# Tuning an antibody against Transmembrane and TPR repeat-containing protein 2

The target is Transmembrane and TPR repeat-containing protein 2, from an arthropod: MHKQPPPLCFHQSLTLPSFSITAYGNLANILSSQGKKEEAEWAYKKALSYRSNMADVHYNLGILFQEQKRYHEALQEYKLAIQFRPRMASE

The starting antibody Fv, with heavy (HC) and light (LC) chains each numbered sequentially: VH: QVHLEESGGGLVKPGGSLRLSCVASGFTFSDYDMSWIRQAPGKGLEWLSYIDGETGDTSNADSMKGRFTISRDNARSSLYLQVHSLRVEDTAVYYCARLGDDDSDSYFSFAHWGQGTLVTVSS VL: QSALTQPPSASGTPGQRVTISCSGSSSNRGIVLVHWYQQLPGTAPKLLIYSDNKRPSGVPDRFSGSRSGTSASLAISGLRSEDEADYYCAALDRTLEGLVFGTGTKVTVL

Here is the predicted structure of the unmutated complex.
């Protein structure tokens, strides 16, 4: 039968007007690939505000910071990426 | 070849309900997010709702909350919009649209549209 | 849901270049990933430009798009009679956290 959804994620998804949490990660990747770094940072952080433990999002945000020579911020994101993911070759 | 075909429109009295359908073909339906968009006669386009292809997570425009419910049936390659408590201002052509095309950069665009189904709300 | 601002109409003679502007409201509205749709009379909209400046397969290169900040532009070079249509921009609005359409521009070929 129906399981009760997690309260926090369900409430926050009801406040998002147009897109899913994974869509914000995809948006960020598009913006980053286009060199729109400020907008990409916003989108990555938006996705993480709804689910903070997405290792691939932390990794990609770290890359974005590194490309901007923001090395301390990049390091912090890479640490979080390692913390939140199982061992995978793709990273 | 991507094809989207809407149906279920018609004449409805104010306060009535309709279920709009969109049958998809020419692509793996569950791989793509979908939306409903409407256009009142002589007016512009209005986004209504979105549904994730994989998770089924939905989002609706604030103005449509509580009256419109988007859903999908991936086994039948079908998208639905249940519309309740219809008002005269809901008179419009309703389009289903697929998000994205072959280029991943196109994801946030409505790359493919059906031809629409007309809903007329009149006494 | 706020609409993006477009001129209600634009016109040109065959061969001319026509531009259509699309803008968000004041500086507190962040517009990203502008798309353009062409709607020929009596038909569904068709994706013309995506992600500010990219053309889907099959769209002629006389259609081009650009964006600077919260303003975007569609250009139609070498205007042809079959370009007579309504044109809509759309964008993700970061403040509303949703997709919004422009008010639409009717292009007339004189």

However plausible they look, the structures and binding effects described here are computed predictions, not measurements.

## HC F108M + LC L33Y + LC E97K

Would this variant hurt the binder's grip on the target? Yes, it is predicted to weaken binding. It trades a ring for a flexible chain in CDR-H3, adds a ring in CDR-L1 and reverses a charge in CDR-L3. Neither design docks reliably, so contacts cannot explain the loss, and the starting design remains the incumbent.

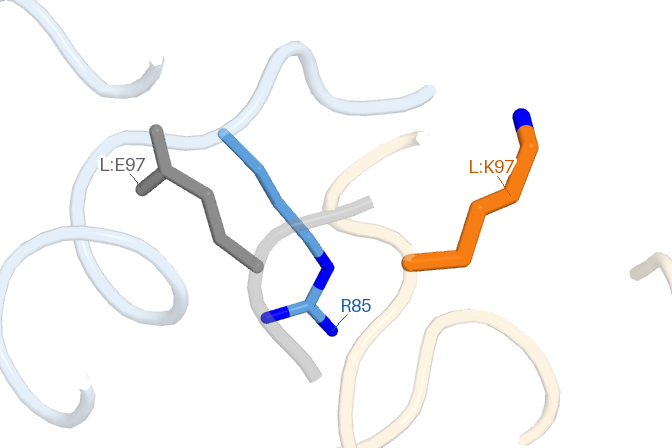
LC E97K near target Arg85, with the old binder laid onto the new pose, the old side chain gray, the new orange and the target blue. In every panel, a dashed line is a polar contact in that particular model; the text follows the consensus of the predictions, so the two can differ.

## HC S104T + LC S51Y + LC D52T + LC G98D

Relative to the incumbent, is this variant a tighter or a looser binder? Looser, by prediction. CDR-H3 gains a methyl group, CDR-L2 gains a ring and loses a charge, and CDR-L3 swaps glycine for an acid. With the placement still uncertain, the cause is unclear.

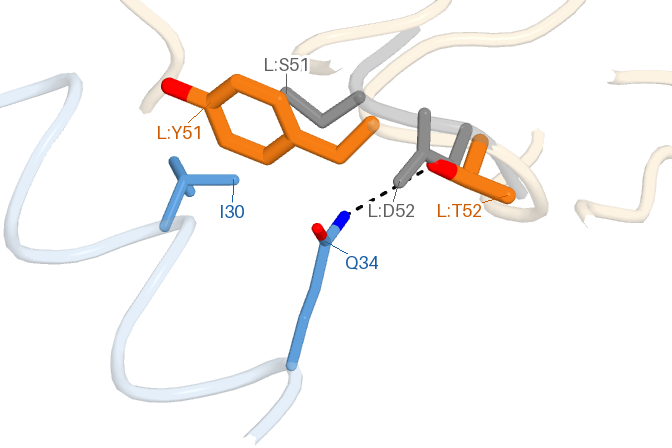
LC S51Y + LC D52T near target Ile30 and Gln34, with the old binder laid onto the new pose.

## LC L33F + LC E97M + LC L99M

True or false: these substitutions would boost affinity? False; predicted affinity goes down. Two leucines become other hydrophobic residues and an acid disappears, but no dependable binding mode emerges to explain the result.

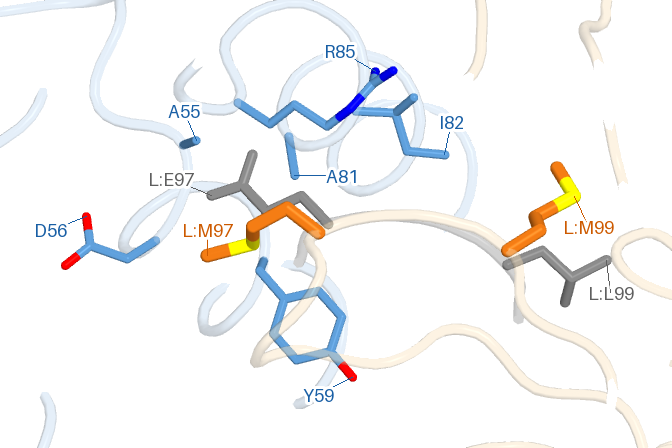
LC E97M + LC L99M near target Tyr59, Ile82 and Arg85, with the old binder laid onto the new pose.

## LC S51N + LC L99W

Would this pair hurt the binder's grip? No, it is predicted to improve it, and the variant becomes the incumbent. A defined complex now appears. LC Asn51 rests against target Ile30 and hydrogen-bonds through its backbone to target Gln34, while LC Trp99 meets target Phe19. The large indole plausibly suits that aromatic loop residue, though either substitution could drive the gain.

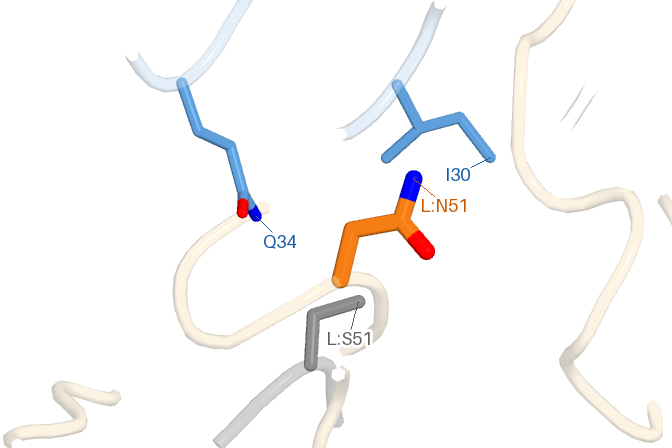
LC S51N beside target Ile30 and Gln34.

## HC S59D + LC G98Y

Is this variant tighter or looser than the incumbent? Far looser, the prediction says, with no settled placement. HC Ser59 has no lasting target contact in the incumbent, and LC Gly98 only grazes target Phe19, so lost contacts explain little. The added charge or the new ring may fit poorly.

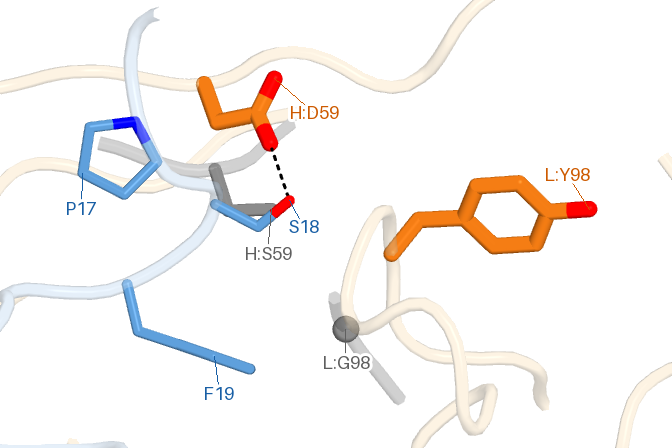
HC S59D + LC G98Y with target Pro17, Ser18 and Phe19.

## LC R94V + LC G98M

True or false: this pair would raise affinity? False; modelled affinity falls sharply and docking becomes uncertain. LC Arg94 lies against target Trp42 in the incumbent, and a short, branched valine probably cannot cover that ring as well. Methionine in place of LC Gly98, near target Phe19, may also contribute.

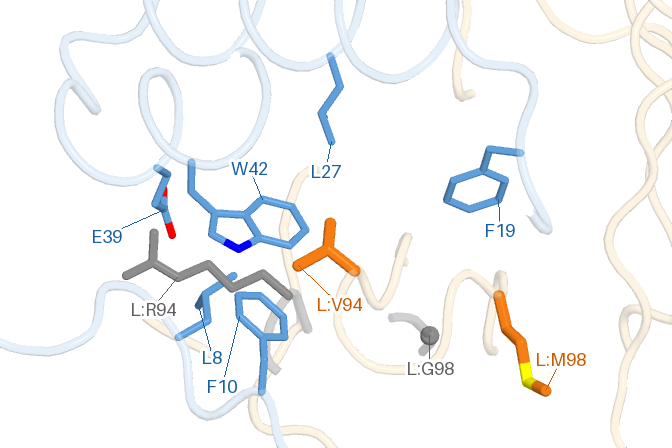
LC R94V + LC G98M with target Phe19, Leu27, Glu39 and Trp42.

## HC Y32A + LC L33E + LC R94Y

Would this variant loosen the binder's hold? Yes, predicted binding weakens greatly, and the complex loses definition. Glutamate puts a charge where LC Leu33 meets target Leu27 and Ile30, a likely mismatch with that hydrophobic helix face. Tyrosine also replaces the arginine resting on target Trp42, whereas HC Tyr32 has no steady contact to lose.

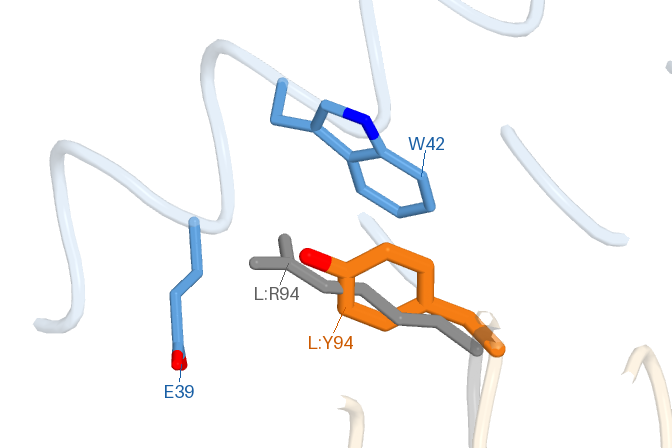
LC R94Y near target Glu39 and Trp42, with the variant laid onto the earlier pose.

## HC D57N + LC V32K

Does this variant bind more tightly or more loosely? Much more loosely, by prediction, and without a reliable orientation. LC Val32 touches target Leu27 in the incumbent, where a long, charged lysine may be unwelcome. HC Asp57 only brushes target Ser18, but its substitution cannot be cleared of blame.

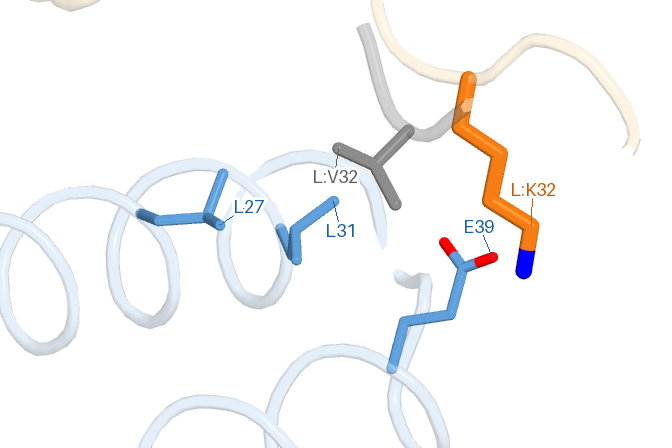
LC V32K near target Leu27, Leu31 and Glu39, with the variant laid onto the earlier pose.

## HC Y50F + LC L92I + LC G98W

True or false: this trio would boost affinity? True, predicted affinity goes up, and all three carry forward. HC Phe50 contacts target Ser18, Phe19 and Ser20, where tyrosine reaches only Phe19. LC Trp98 leans on target Ser18, and LC Ile92 keeps target Phe19 but leaves Leu27.

The binder also shifts. HC Trp47 and HC Ser59 engage the target loop from Leu16 to Ser18, while HC Tyr107 and HC Phe108 leave target Asn26 and LC Val32 leaves target Leu27. Better coverage of the loop may outweigh these helix losses.

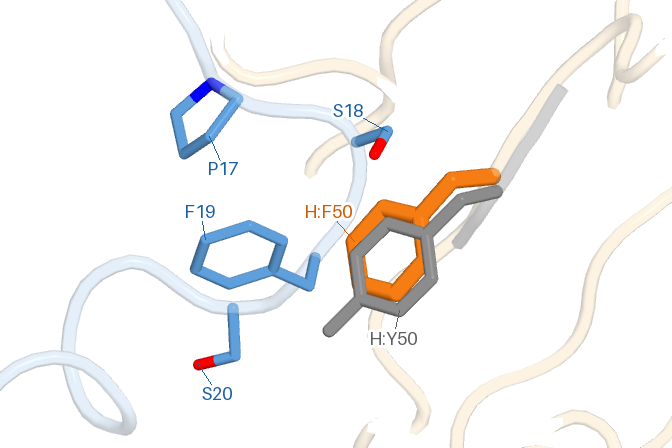
HC Y50F beside target Pro17 to Ser20, with the old binder laid onto the new pose.

## LC L33D + LC N51L

Would this pair hurt the grip? Yes, severely, according to the prediction, and no clear docking remains. The incumbent's LC Leu33 nestles among target Leu27, Ile30 and Leu31, where burying an acid is probably costly. LC Asn51 bonds to target Gln34 through its backbone, which leucine could in principle still do, so its share is harder to judge.

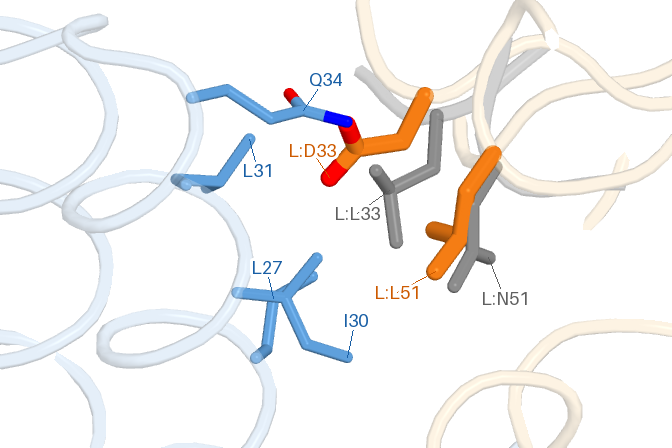
LC L33D + LC N51L near target Leu27, Ile30, Leu31 and Gln34, with the variant laid onto the earlier pose.

## HC Y107I + LC E97W

Against the incumbent, is this variant tighter or looser? Far looser as modelled, with its position unresolved. LC Glu97 forms a salt bridge with target Lys46 and hydrogen bonds with target Tyr24 and Tyr50, a network tryptophan cannot reproduce. HC Tyr107 covers target Phe19 and Ala23 and bonds to the backbone of target Ser20, and isoleucine lacks both its ring and its hydroxyl. Either loss could matter.

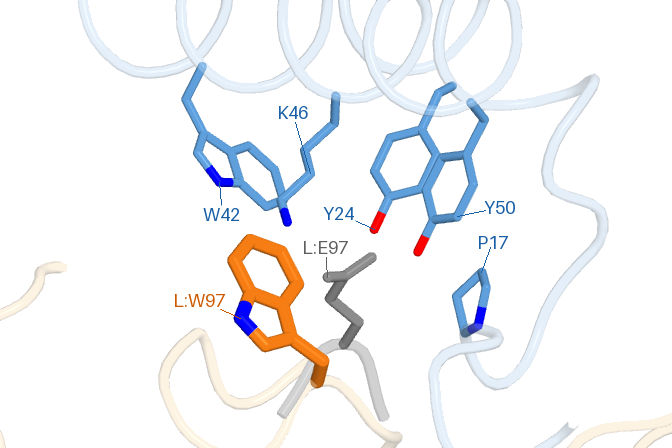
LC E97W near target Tyr24, Lys46 and Tyr50, with the variant laid onto the earlier pose.

## HC F50Y + HC T58Y + HC D105N + LC W98R

True or false: these substitutions would strengthen binding? True, computed affinity rises, making this the incumbent. The restored HC Tyr50 keeps target Ser18 and Phe19 and adds a hydrogen bond to the backbone of target Ser20. LC Arg98 trades tryptophan's contact with target Ser18 for a bond to the backbone of target Leu16.

HC Tyr58 still only skims target Leu16 and HC Asn105 still meets target Ile30, which LC Leu33 now releases. Satisfying the loop's backbone may explain the gain, though no substitution is tested alone.

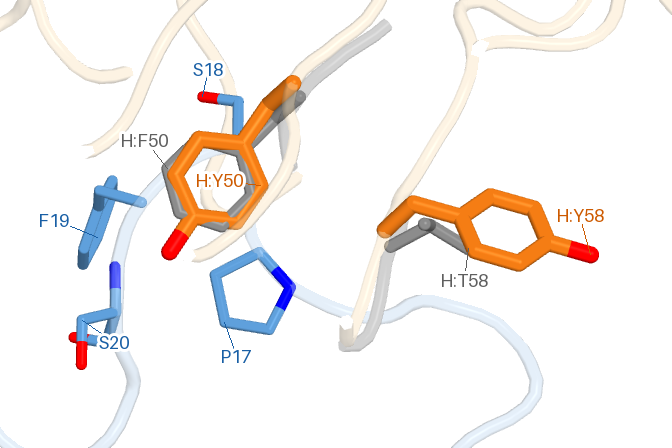
HC F50Y + HC T58Y with target Pro17 to Ser20.

## HC D33Q + HC Y50N + LC E97Q

Would this variant weaken the binder's hold? Yes, the predicted loss is large, and the placement becomes unreliable. Glutamine resembles LC Glu97 in shape but cannot form its salt bridge with target Lys46. Asparagine removes the HC Tyr50 ring from target Ser18 and Phe19. Both seem likelier causes than replacing HC Asp33, which hardly reaches target Ser20.

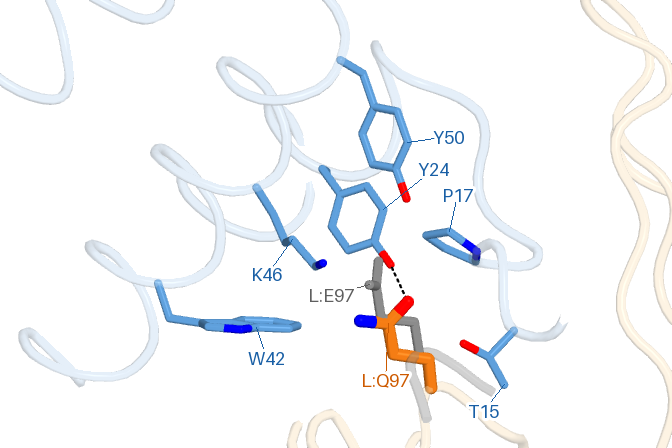
LC E97Q with target Pro17, Tyr24, Lys46 and Tyr50.

## HC Y58T + HC Y107P + LC I92L + LC R94L

Is this a tighter or a looser binder than the incumbent? Much looser, by prediction, with no convincing complex. HC Thr58 and LC Leu92 restore residues found in earlier docked designs, so suspicion falls on the others. Proline removes the ring and hydroxyl that HC Tyr107 offers the target loop and may distort CDR-H3. Leucine cannot keep the salt bridge LC Arg94 now makes with target Glu38.

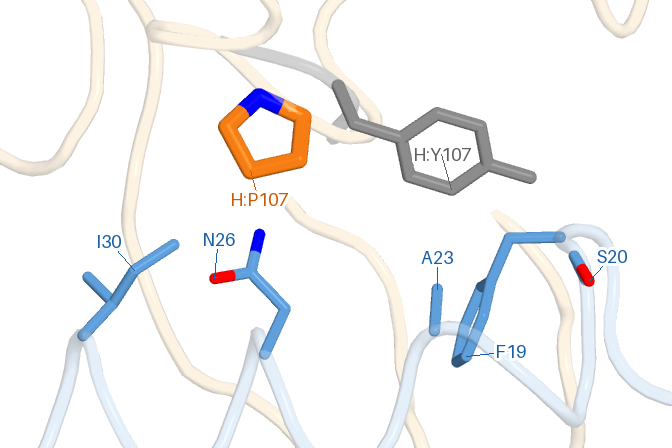
HC Y107P near target Phe19, Ser20 and Ala23, with the variant laid onto the earlier pose.

## HC Y50L + HC Y107I

True or false: this pair would boost affinity? False; predicted affinity drops steeply, although the binder still docks. HC Leu50 merely grazes target Ser18, and HC Ile107 sits against target Asn26. Both positions lose their contact with target Phe19 and their bond to the backbone of target Ser20, suggesting that hydrophobicity alone cannot replace these tyrosines.

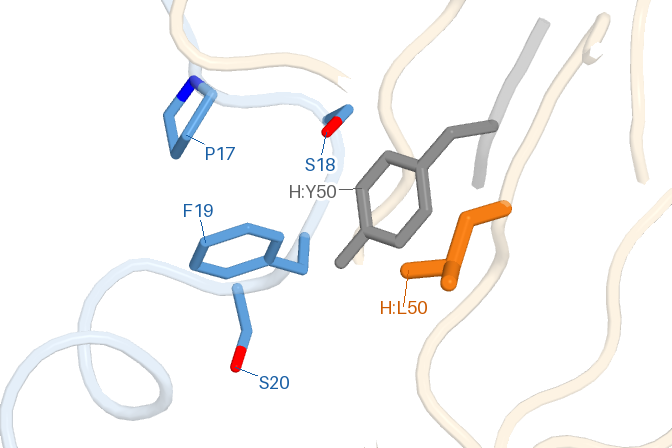
HC Y50L beside target Pro17 to Ser20.

## HC D52Y + HC Y58R

Would these substitutions hurt the grip? Yes, binding is expected to weaken. HC Tyr52 exchanges aspartate's hydrogen bond to target Ser20 for contact with target Phe19 and Ser20 and a bond to the Phe19 backbone. HC Arg58 finds no stable partner. The binder shifts, and HC Tyr50 loses its hold on target Ser18 and Ser20, so the new ring may gain contacts at its neighbor's expense.

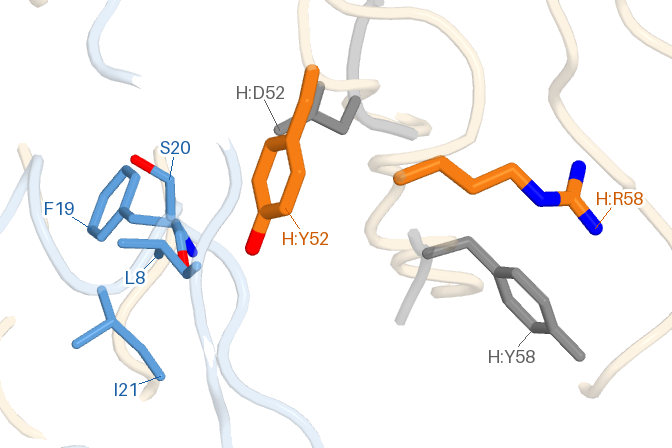
HC D52Y + HC Y58R with target Leu8, Phe19, Ser20 and Ile21.

## HC D52L + LC R98A

Relative to the incumbent, is this variant tighter or looser? Looser, as modelled. HC Leu52 touches target Leu16 and Ser20 but gives up the hydrogen bond to Ser20. LC Ala98 loses arginine's bond to the backbone of target Leu16, and HC Tyr107 slips off target Phe19. New CDR-H2 bonds to the target backbone apparently do not compensate.

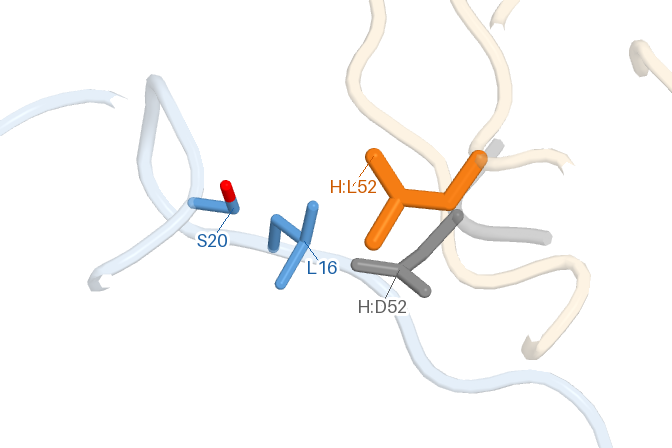
HC D52L beside target Leu16 and Ser20.

## The resulting design

The best design comes from HC F50Y + HC T58Y + HC D105N + LC W98R and is predicted to bind far better than the start, with a well-defined interface. Its net changes are HC T58Y + HC D105N + LC S51N + LC L92I + LC G98R + LC L99W.

Its sequence: VH: QVHLEESGGGLVKPGGSLRLSCVASGFTFSDYDMSWIRQAPGKGLEWLSYIDGETGDYSNADSMKGRFTISRDNARSSLYLQVHSLRVEDTAVYYCARLGDDDSNSYFSFAHWGQGTLVTVSS VL: QSALTQPPSASGTPGQRVTISCSGSSSNRGIVLVHWYQQLPGTAPKLLIYNDNKRPSGVPDRFSGSRSGTSASLAISGLRSEDEADYYCAAIDRTLERWVFGTGTKVTVL

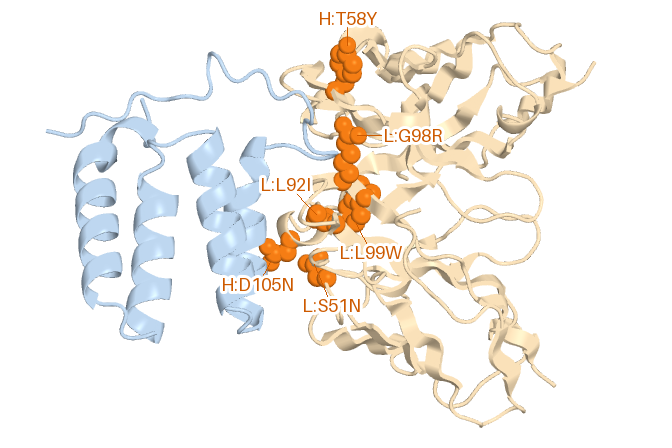
The whole complex, with the target pale blue, the binder pale orange and side chains that differ from the start as orange spheres.

Along the target loop from Leu16 to Ser20, the predictions favor rings combined with hydrogen bonding. HC Tyr50 and HC Tyr107 contact target Phe19 and bond to the backbone of target Ser20, supported by polar HC Asp52, HC Ser59 and LC Arg98 and by the backbone of LC Trp99.

On the target's helical face of Ala23, Leu27, Ile30 and Leu31, they favor hydrophobic HC Phe108, LC Leu33 and LC Ile92. Around it they favor complementary charges: LC Glu97 with target Lys46, LC Arg94 with target Glu38 beside Trp42, and LC Asp52 with target Lys36.

They disfavor acids at LC 33, lysine at LC 32, bulky or hydrophobic replacements for HC Asp52, loss of the paired tyrosines, and removal of the charges at LC 94 and LC 97. Because every variant combines substitutions, each of these preferences remains an inference.